Side-chain changes in a nanobody against dihydroorotate dehydrogenase

The target is dihydroorotate dehydrogenase from a Myxococcales bacterium, possibly a single domain of it.

Target sequence: MTSKPVYRILTNDEWRIARKKGFISANQADRKDGFIHLSSQETFLETAGRYYNPKDHPWVVELAPEKLMGEIRWELVGARKDIFPHFYGVEIPLMAVRAVARLCWGASGVCVQSWSSAQ

Starting nanobody, numbered sequentially along the chain: QVQLQESGGGLVQAGGSLRLSCAASGRTFSRGAMGWFRQAPGKEREFVTAIDGITDFTNYADSVKGRFTISRDNAKNTAYLQMNSLKPEDTAVYYCAGGLYADDTDSYGDIYWGQGTQVTVSS

Modelled complex:
Amino acid sequence: MTSKPVYRILTNDEWRIARKKGFISANQADRKDGFIHLSSQETFLETAGRYYNPKDHPWVVELAPEKLMGEIRWELVGARKDIFPHFYGVEIPLMAVRAVARLCWGASGVCVQSWSSAQ
Amino acid sequence: QVQLQESGGGLVQAGGSLRLSCAASGRTFSRGAMGWFRQAPGKEREFVTAIDGITDFTNYADSVKGRFTISRDNAKNTAYLQMNSLKPEDTAVYYCAGGLYADDTDSYGDIYWGQGTQVTVSS
């Protein structure tokens, strides 16, 4: 039985670096805000459309919360009028990644290409 | 092989302080995070705090924020946990954890755990 997943959106460069290093680093916005920004299954496409550029060729990774080294707090973000998982840790180990997919921009907005297992 | 060794645990009165150390040793060392977890009897291991390997980015469990401070000394490959205003509910075995990743490998990172040090806070 797996826990309900959380999601992290990465630029292609961020994902490439993470694979080389073995972990996903906090970005500058994360450090400024004091937590690593994650998304739920219901919110990651909107987050991608709001904050990411198709020319950065972004990815989404599905994370196993039980493998994260930190606390997840589900907090209201007023500007988004929704509750988001904020990860109060400092990095995401790649062993926490269960699956990865490329994001695409189509006529209906942001979409997910096929998921690949990270193992 | 990487090893993490905790020290500094013991018995302390409520309101007191302790400082834990976690020394990392081994041939392969990366710039991954170091942190602390704790496990009280009959409970699951819970996150306490972590510090990034390169920046000053830190985070704390809500239950310890304002009372505990993590720091690191990269020259000694050691992380420290200063625990102030200790409460009986802080009683647990404290485990050091480290993300020790090679900079130029395509392997997944590994999380290494120490054997733990007992902290007992009496009223």

All structures and outcomes here are computed predictions, and none has been checked by experiment.

The first design carries F to H at position 57 and T to I at position 105, and is predicted to bind far worse than the template (the best design so far, initially the starting nanobody). In CDR2, F57 lies against target A26, R31, G34, F35 and V90, while T105 in CDR3 makes no lasting contact. The variant cannot be placed reliably, perhaps because the smaller, more polar histidine covers this patch poorly.

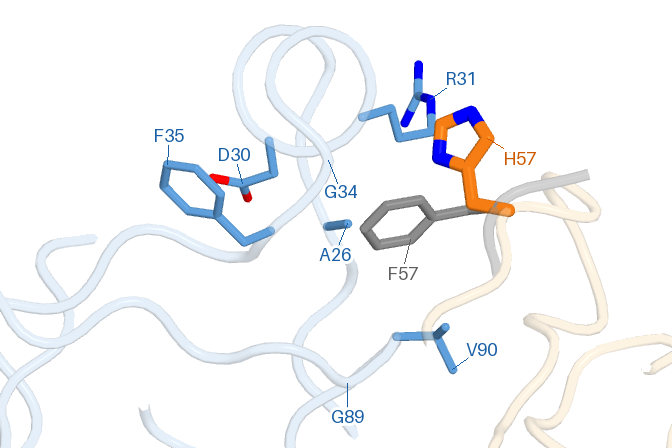
F to H at position 57, overlaid on the earlier pose near target R31, F35 and V90, with the old side chain gray, the new one orange and target residues blue. Each close-up shows one of several predicted models, with close polar atoms joined by dashes; the description keeps to bonds found in a majority of the models.

With A to Q at position 50 and G to K at position 109, the modelled hold on the target is much weaker. A50 in CDR2 rests on target V90, and G109 in CDR3 grazes target G22. No dependable binding mode emerges, and either long, polar replacement could crowd its site.

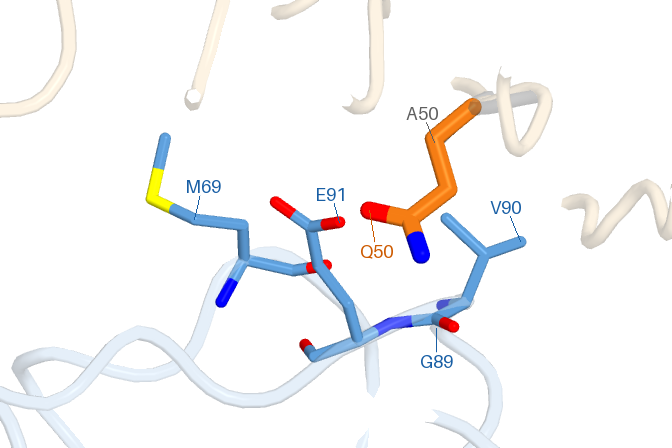
A to Q at position 50, overlaid on the earlier pose near target M69, G89 and V90.

Introduced together, A to S at position 33 and F to Y at position 57 are a large predicted setback. A33 in CDR1 touches target E91 and hydrogen-bonds to it through the backbone. Each change adds only a hydroxyl at the interface, yet the complex becomes uncertain, and the contacts do not show why.

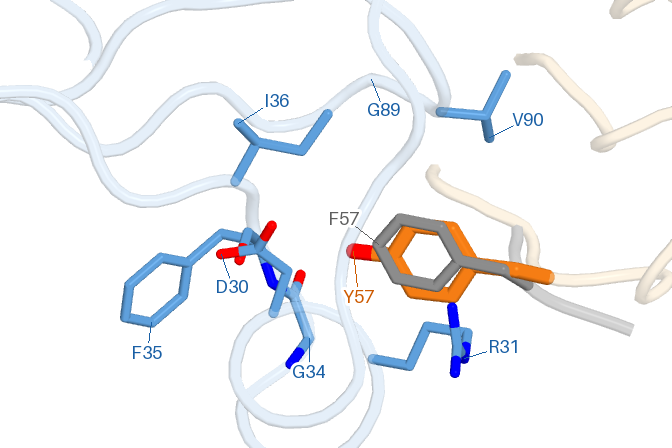
F to Y at position 57, with target R31, G34, F35 and V90.

Changing F to V at position 57, T to F at position 58 and N to F at position 59 presumably makes the binder far inferior to the template. Binder T58 only skims target V90, but N59 hydrogen-bonds to the backbone of target G34 and G89. Phenylalanine cannot supply those bonds, and valine has less reach than the ring it replaces. Either loss may explain why no credible arrangement is found.

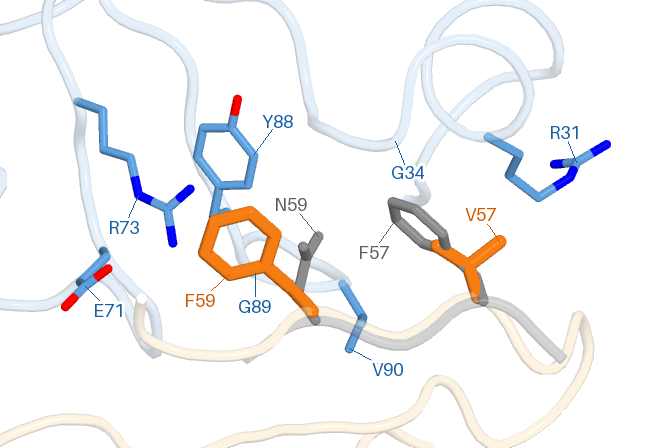
N to F at position 59 and F to V at position 57, overlaid on the earlier pose near target G34, Y88 and G89.

Once A to R at position 102 and D to Y at position 103 are made, the binder is expected to bind about as before. In CDR3, A102 brushes target K20 and K21, and D103 makes no steady contact. Neither replacement engages the target, which probably explains the tolerance. The template stays.

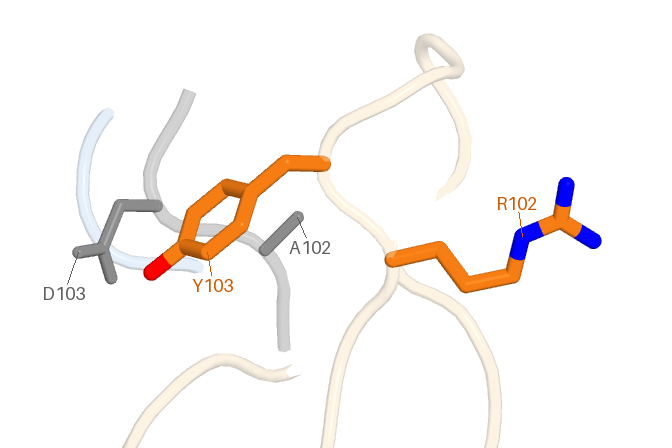
A to R at position 102 and D to Y at position 103, with the old binder overlaid on the new pose and no target residue close enough to draw.

The next design carries A to V at position 50, D to W at position 103 and D to V at position 106, and roughly matches the template in predicted binding. V50 keeps the contact with target V90 and adds M69 and G89, while binder F57 loses target F35. Positions 103 and 106 stay clear of the target. A slightly larger nonpolar group seems to fit at 50, but the changes are not kept.

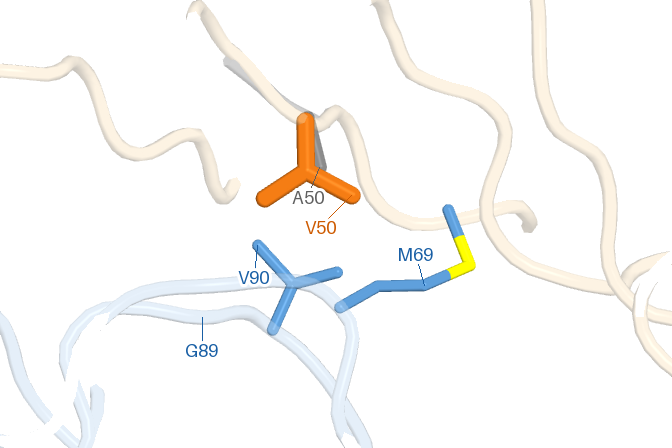
A to V at position 50, with target M69, G89 and V90.

In the variant with F to L at position 57 and Y to F at position 108, the computed hold is far weaker, and the binder's placement is unresolved. Leucine is hydrophobic but lacks a flat aromatic face. Y108 in CDR3, which meets target L94, loses only its hydroxyl, though its share of the effect is unknown.

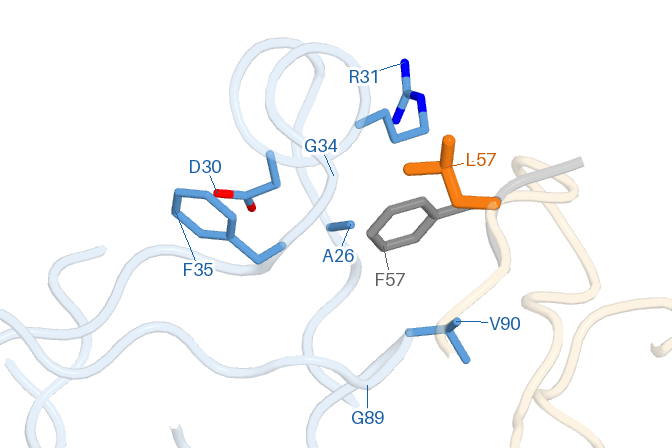
F to L at position 57, overlaid on the earlier pose near target A26, R31 and V90.

The pairing of A to S at position 33 with A to P at position 102 is a predicted setback. S33 still touches and hydrogen-bonds to target E91, and P102 only grazes target K20, K21 and G22. These contacts do not explain the decline, although this is the second unfavorable design containing S33.

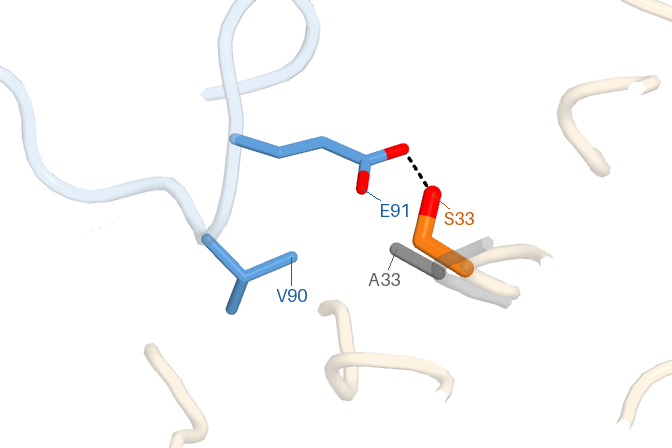
A to S at position 33, with target V90 and E91.

Changing F to A at position 57 and A to N at position 102 presumably leaves the binder far below the template. No trustworthy complex results. Position 102 is peripheral, so the likelier cause is the removal of the ring that spans target A26, R31 and V90.

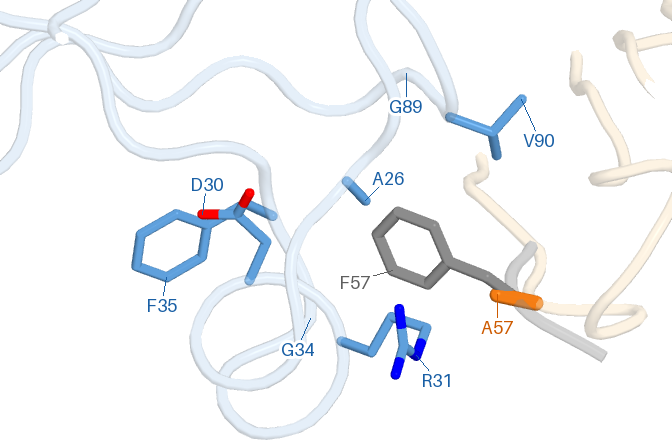
F to A at position 57, overlaid on the earlier pose near target A26, R31 and V90.

With F to Q at position 57 and Y to F at position 101, the binder is predicted to bind more loosely. Y101 in CDR3 lies along target K21, G22 and F23 and hydrogen-bonds to E91. The variant sits differently, with Q57 just reaching target L76 and F101 skimming target E71, I72 and R73. Losing both a ring and a hydroxyl may leave the original orientation unanchored.

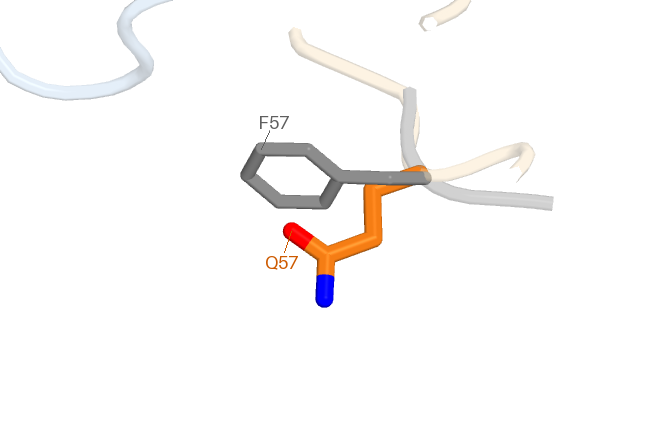
F to Q at position 57, with the old binder overlaid on the new pose and no target residue close enough to draw.

A design carrying F to L at position 57 and A to I at position 97 falls far short of the template in the predictions. A97 in CDR3 lightly touches target M69, where isoleucine might be too bulky. As with the earlier L57 design, no reliable orientation is found, which casts suspicion on the shared change.

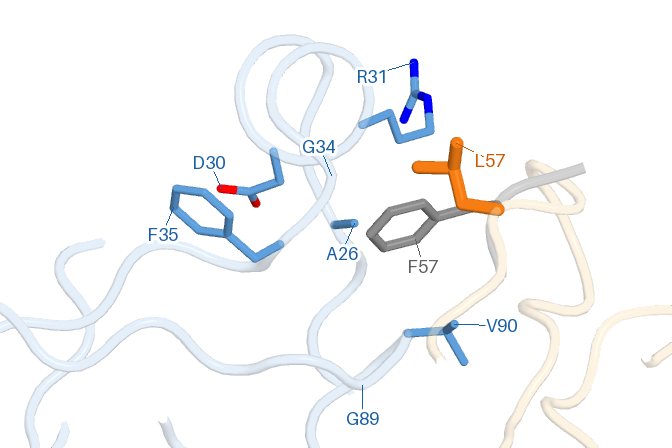
F to L at position 57, overlaid on the earlier pose near target R31, F35 and V90.

In the variant with T to F at position 55 and F to V at position 57, the expected hold is much weaker. T55 in CDR2 leans on target R31 beside the binder's F57. The geometry of the complex is left undetermined, suggesting that a ring at 55 cannot stand in for one at 57.

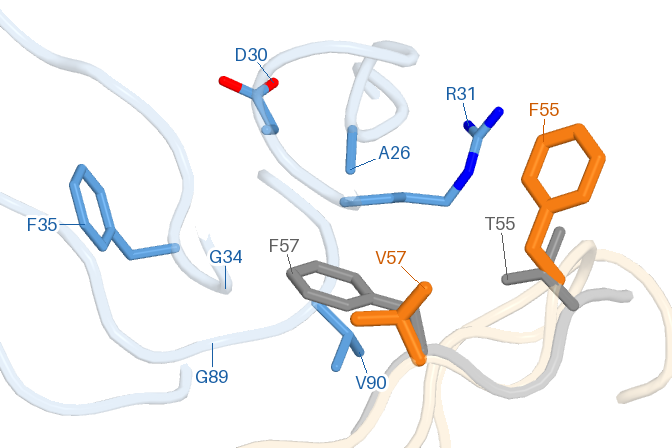
T to F at position 55 and F to V at position 57, overlaid on the earlier pose near target R31 and V90.

Introduced together, D to S at position 52 and T to D at position 55 are a predicted improvement. D52 in CDR2 holds a negative charge close to target E91, whereas S52 is neutral and only brushes target V90. D55 turns a simple contact with target R31 into a salt bridge. Relieved repulsion and new attraction may both contribute, although binder F57 loses target F35. This design becomes the template.

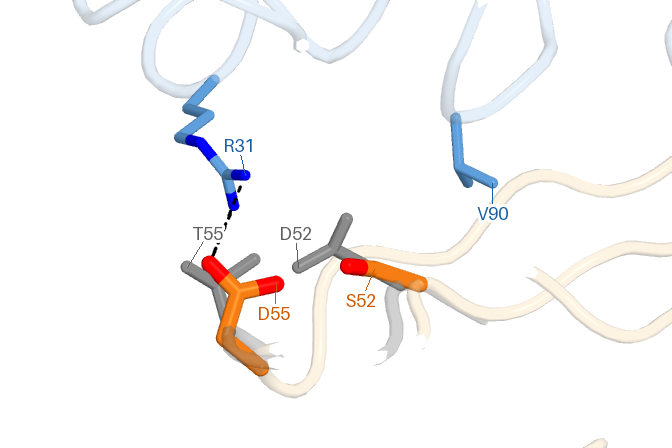
D to S at position 52 and T to D at position 55, with target R31 and V90.

Changing G to Q at position 99 and L to Y at position 100 presumably makes the binder superior to the template. Neither original CDR3 residue engages the target steadily, nor does Y100. Q99, however, hydrogen-bonds to the backbone of target K67 and lies against M69 and P93, making it the likelier contributor. Binder S52 also gains a hydrogen bond to target E91, and binder I54 and Y108 meet target F23 and M95 respectively, while some other contacts lapse. Both changes are carried forward.

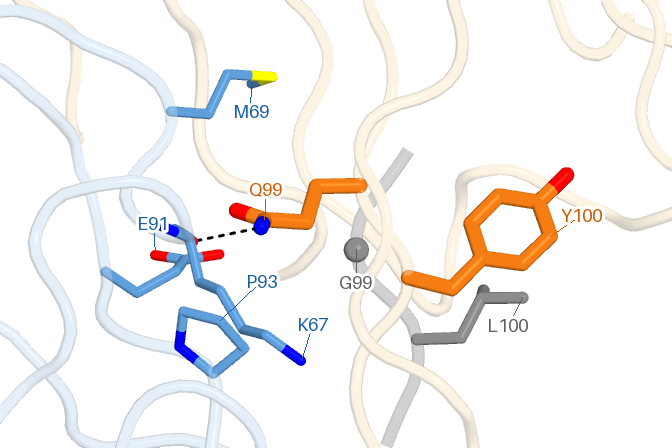
G to Q at position 99 and L to Y at position 100, with target K67, M69 and P93.

Once R to D at position 31, F to Y at position 57 and D to G at position 103 are made, the binder is predicted to bind more tightly. Y57 preserves the ring's contacts with target A26, R31 and V90, so tyrosine appears acceptable here despite the earlier result alongside S33. Binder positions 31 and 103 make no steady contact before or after. Binder Y101 gains target M95 and Q99 loses target P93, but the contacts do not clearly explain the gain. All three changes enter the template.

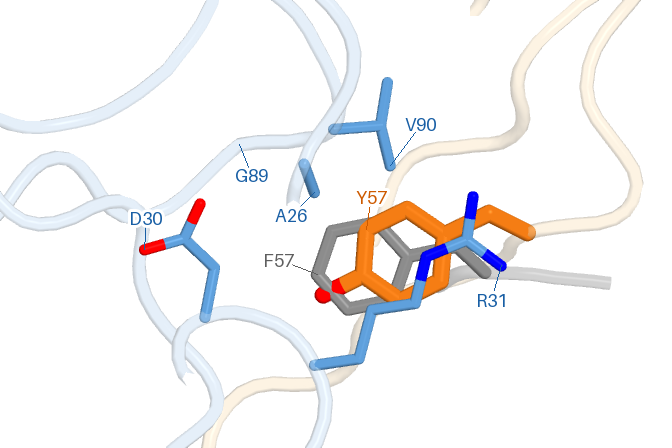
F to Y at position 57, with target A26, R31 and V90.

Another design carries Q to F at position 99 and Y to E at position 101, and is computed to underperform the template badly, with no convincing fit to the target. F99 cannot make the side-chain hydrogen bond to target K67. Y101 now lies against target F23, E91, P93 and M95 and hydrogen-bonds to E91, so glutamate would remove a broad contact surface and could repel that acid.

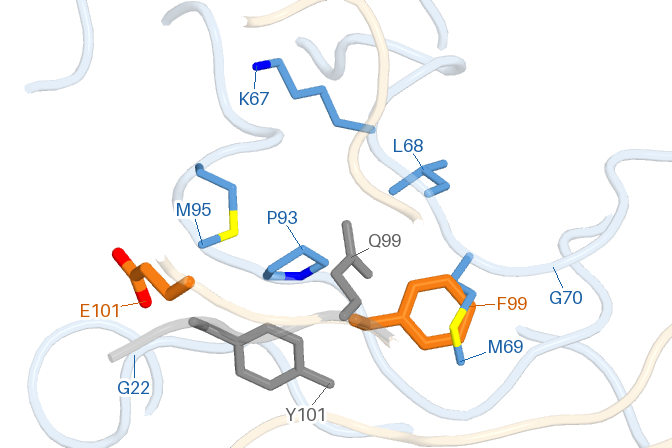
Q to F at position 99 and Y to E at position 101, overlaid on the earlier pose near target K67, M69, P93 and M95.

With Y to H at position 108, G to M at position 109 and I to V at position 111, the modelled hold is far weaker. H108 retains only a slight touch on target M95, where tyrosine sits firmly. M109 reaches target F23, whereas glycine skims K67 and M95, and V111 keeps the contact with target M69. Binder D55 loses its salt bridge to target K21, its hydrogen bond to S25 and its contact with F23, suggesting that the altered CDR3 shifts CDR2.

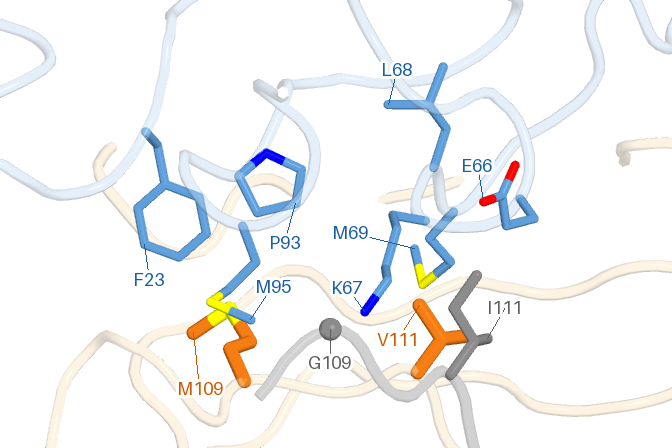
G to M at position 109 and I to V at position 111, with target F23, M69 and M95.

The combination of M to F at position 34, S to Y at position 52 and G to Y at position 109 is a large predicted setback, and the model cannot settle on a complex. M34 in CDR1 only grazes target M69, while the small S52 hydrogen-bonds to target E91. Rings replacing serine and glycine may simply lack room, though no change is isolated.

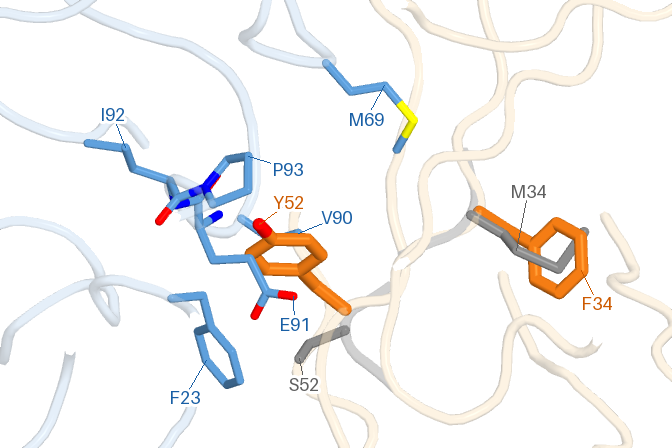
M to F at position 34 and S to Y at position 52, overlaid on the earlier pose near target F23, M69 and E91.

The best design is the template containing D31, S52, D55, Y57, Q99, Y100 and G103. It is predicted to bind far better than the starting nanobody, and its interface is modelled with confidence.

Final sequence: QVQLQESGGGLVQAGGSLRLSCAASGRTFSDGAMGWFRQAPGKEREFVTAISGIDDYTNYADSVKGRFTISRDNAKNTAYLQMNSLKPEDTAVYYCAGQYYAGDTDSYGDIYWGQGTQVTVSS

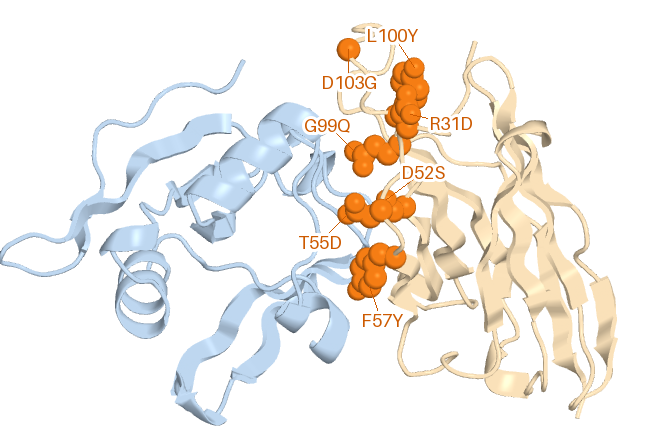
The whole final complex, with the target pale blue, the binder pale orange and side chains that differ from the start as orange spheres.

In CDR2, the predictions favor phenylalanine or tyrosine at 57, against target A26, R31 and V90. They favor a small, neutral hydrogen-bonding residue at 52 beside target E91, and an acid at 55 to pair with target K21 and R31. Asparagine at 59 bonds to the target backbone at G34 and G89, and alanine or valine suits 50.

In CDR3, they favor glutamine at 99 for the backbone of target K67, tyrosine at 101 for target F23, E91, P93 and M95, and tyrosine at 108 for target M95. Nonpolar binder residues F37, A97 and I111 surround target M69, while framework F47 meets target E71, Y88 and G89. Binder position 103 tolerates very different side chains.

The predictions disfavor designs with smaller residues at 57, acids at 52 or 101, bulk at 52 or 109, or serine at 33. Because every change is tested in company, these preferences remain inferences, best supported where several designs agree, as at position 57.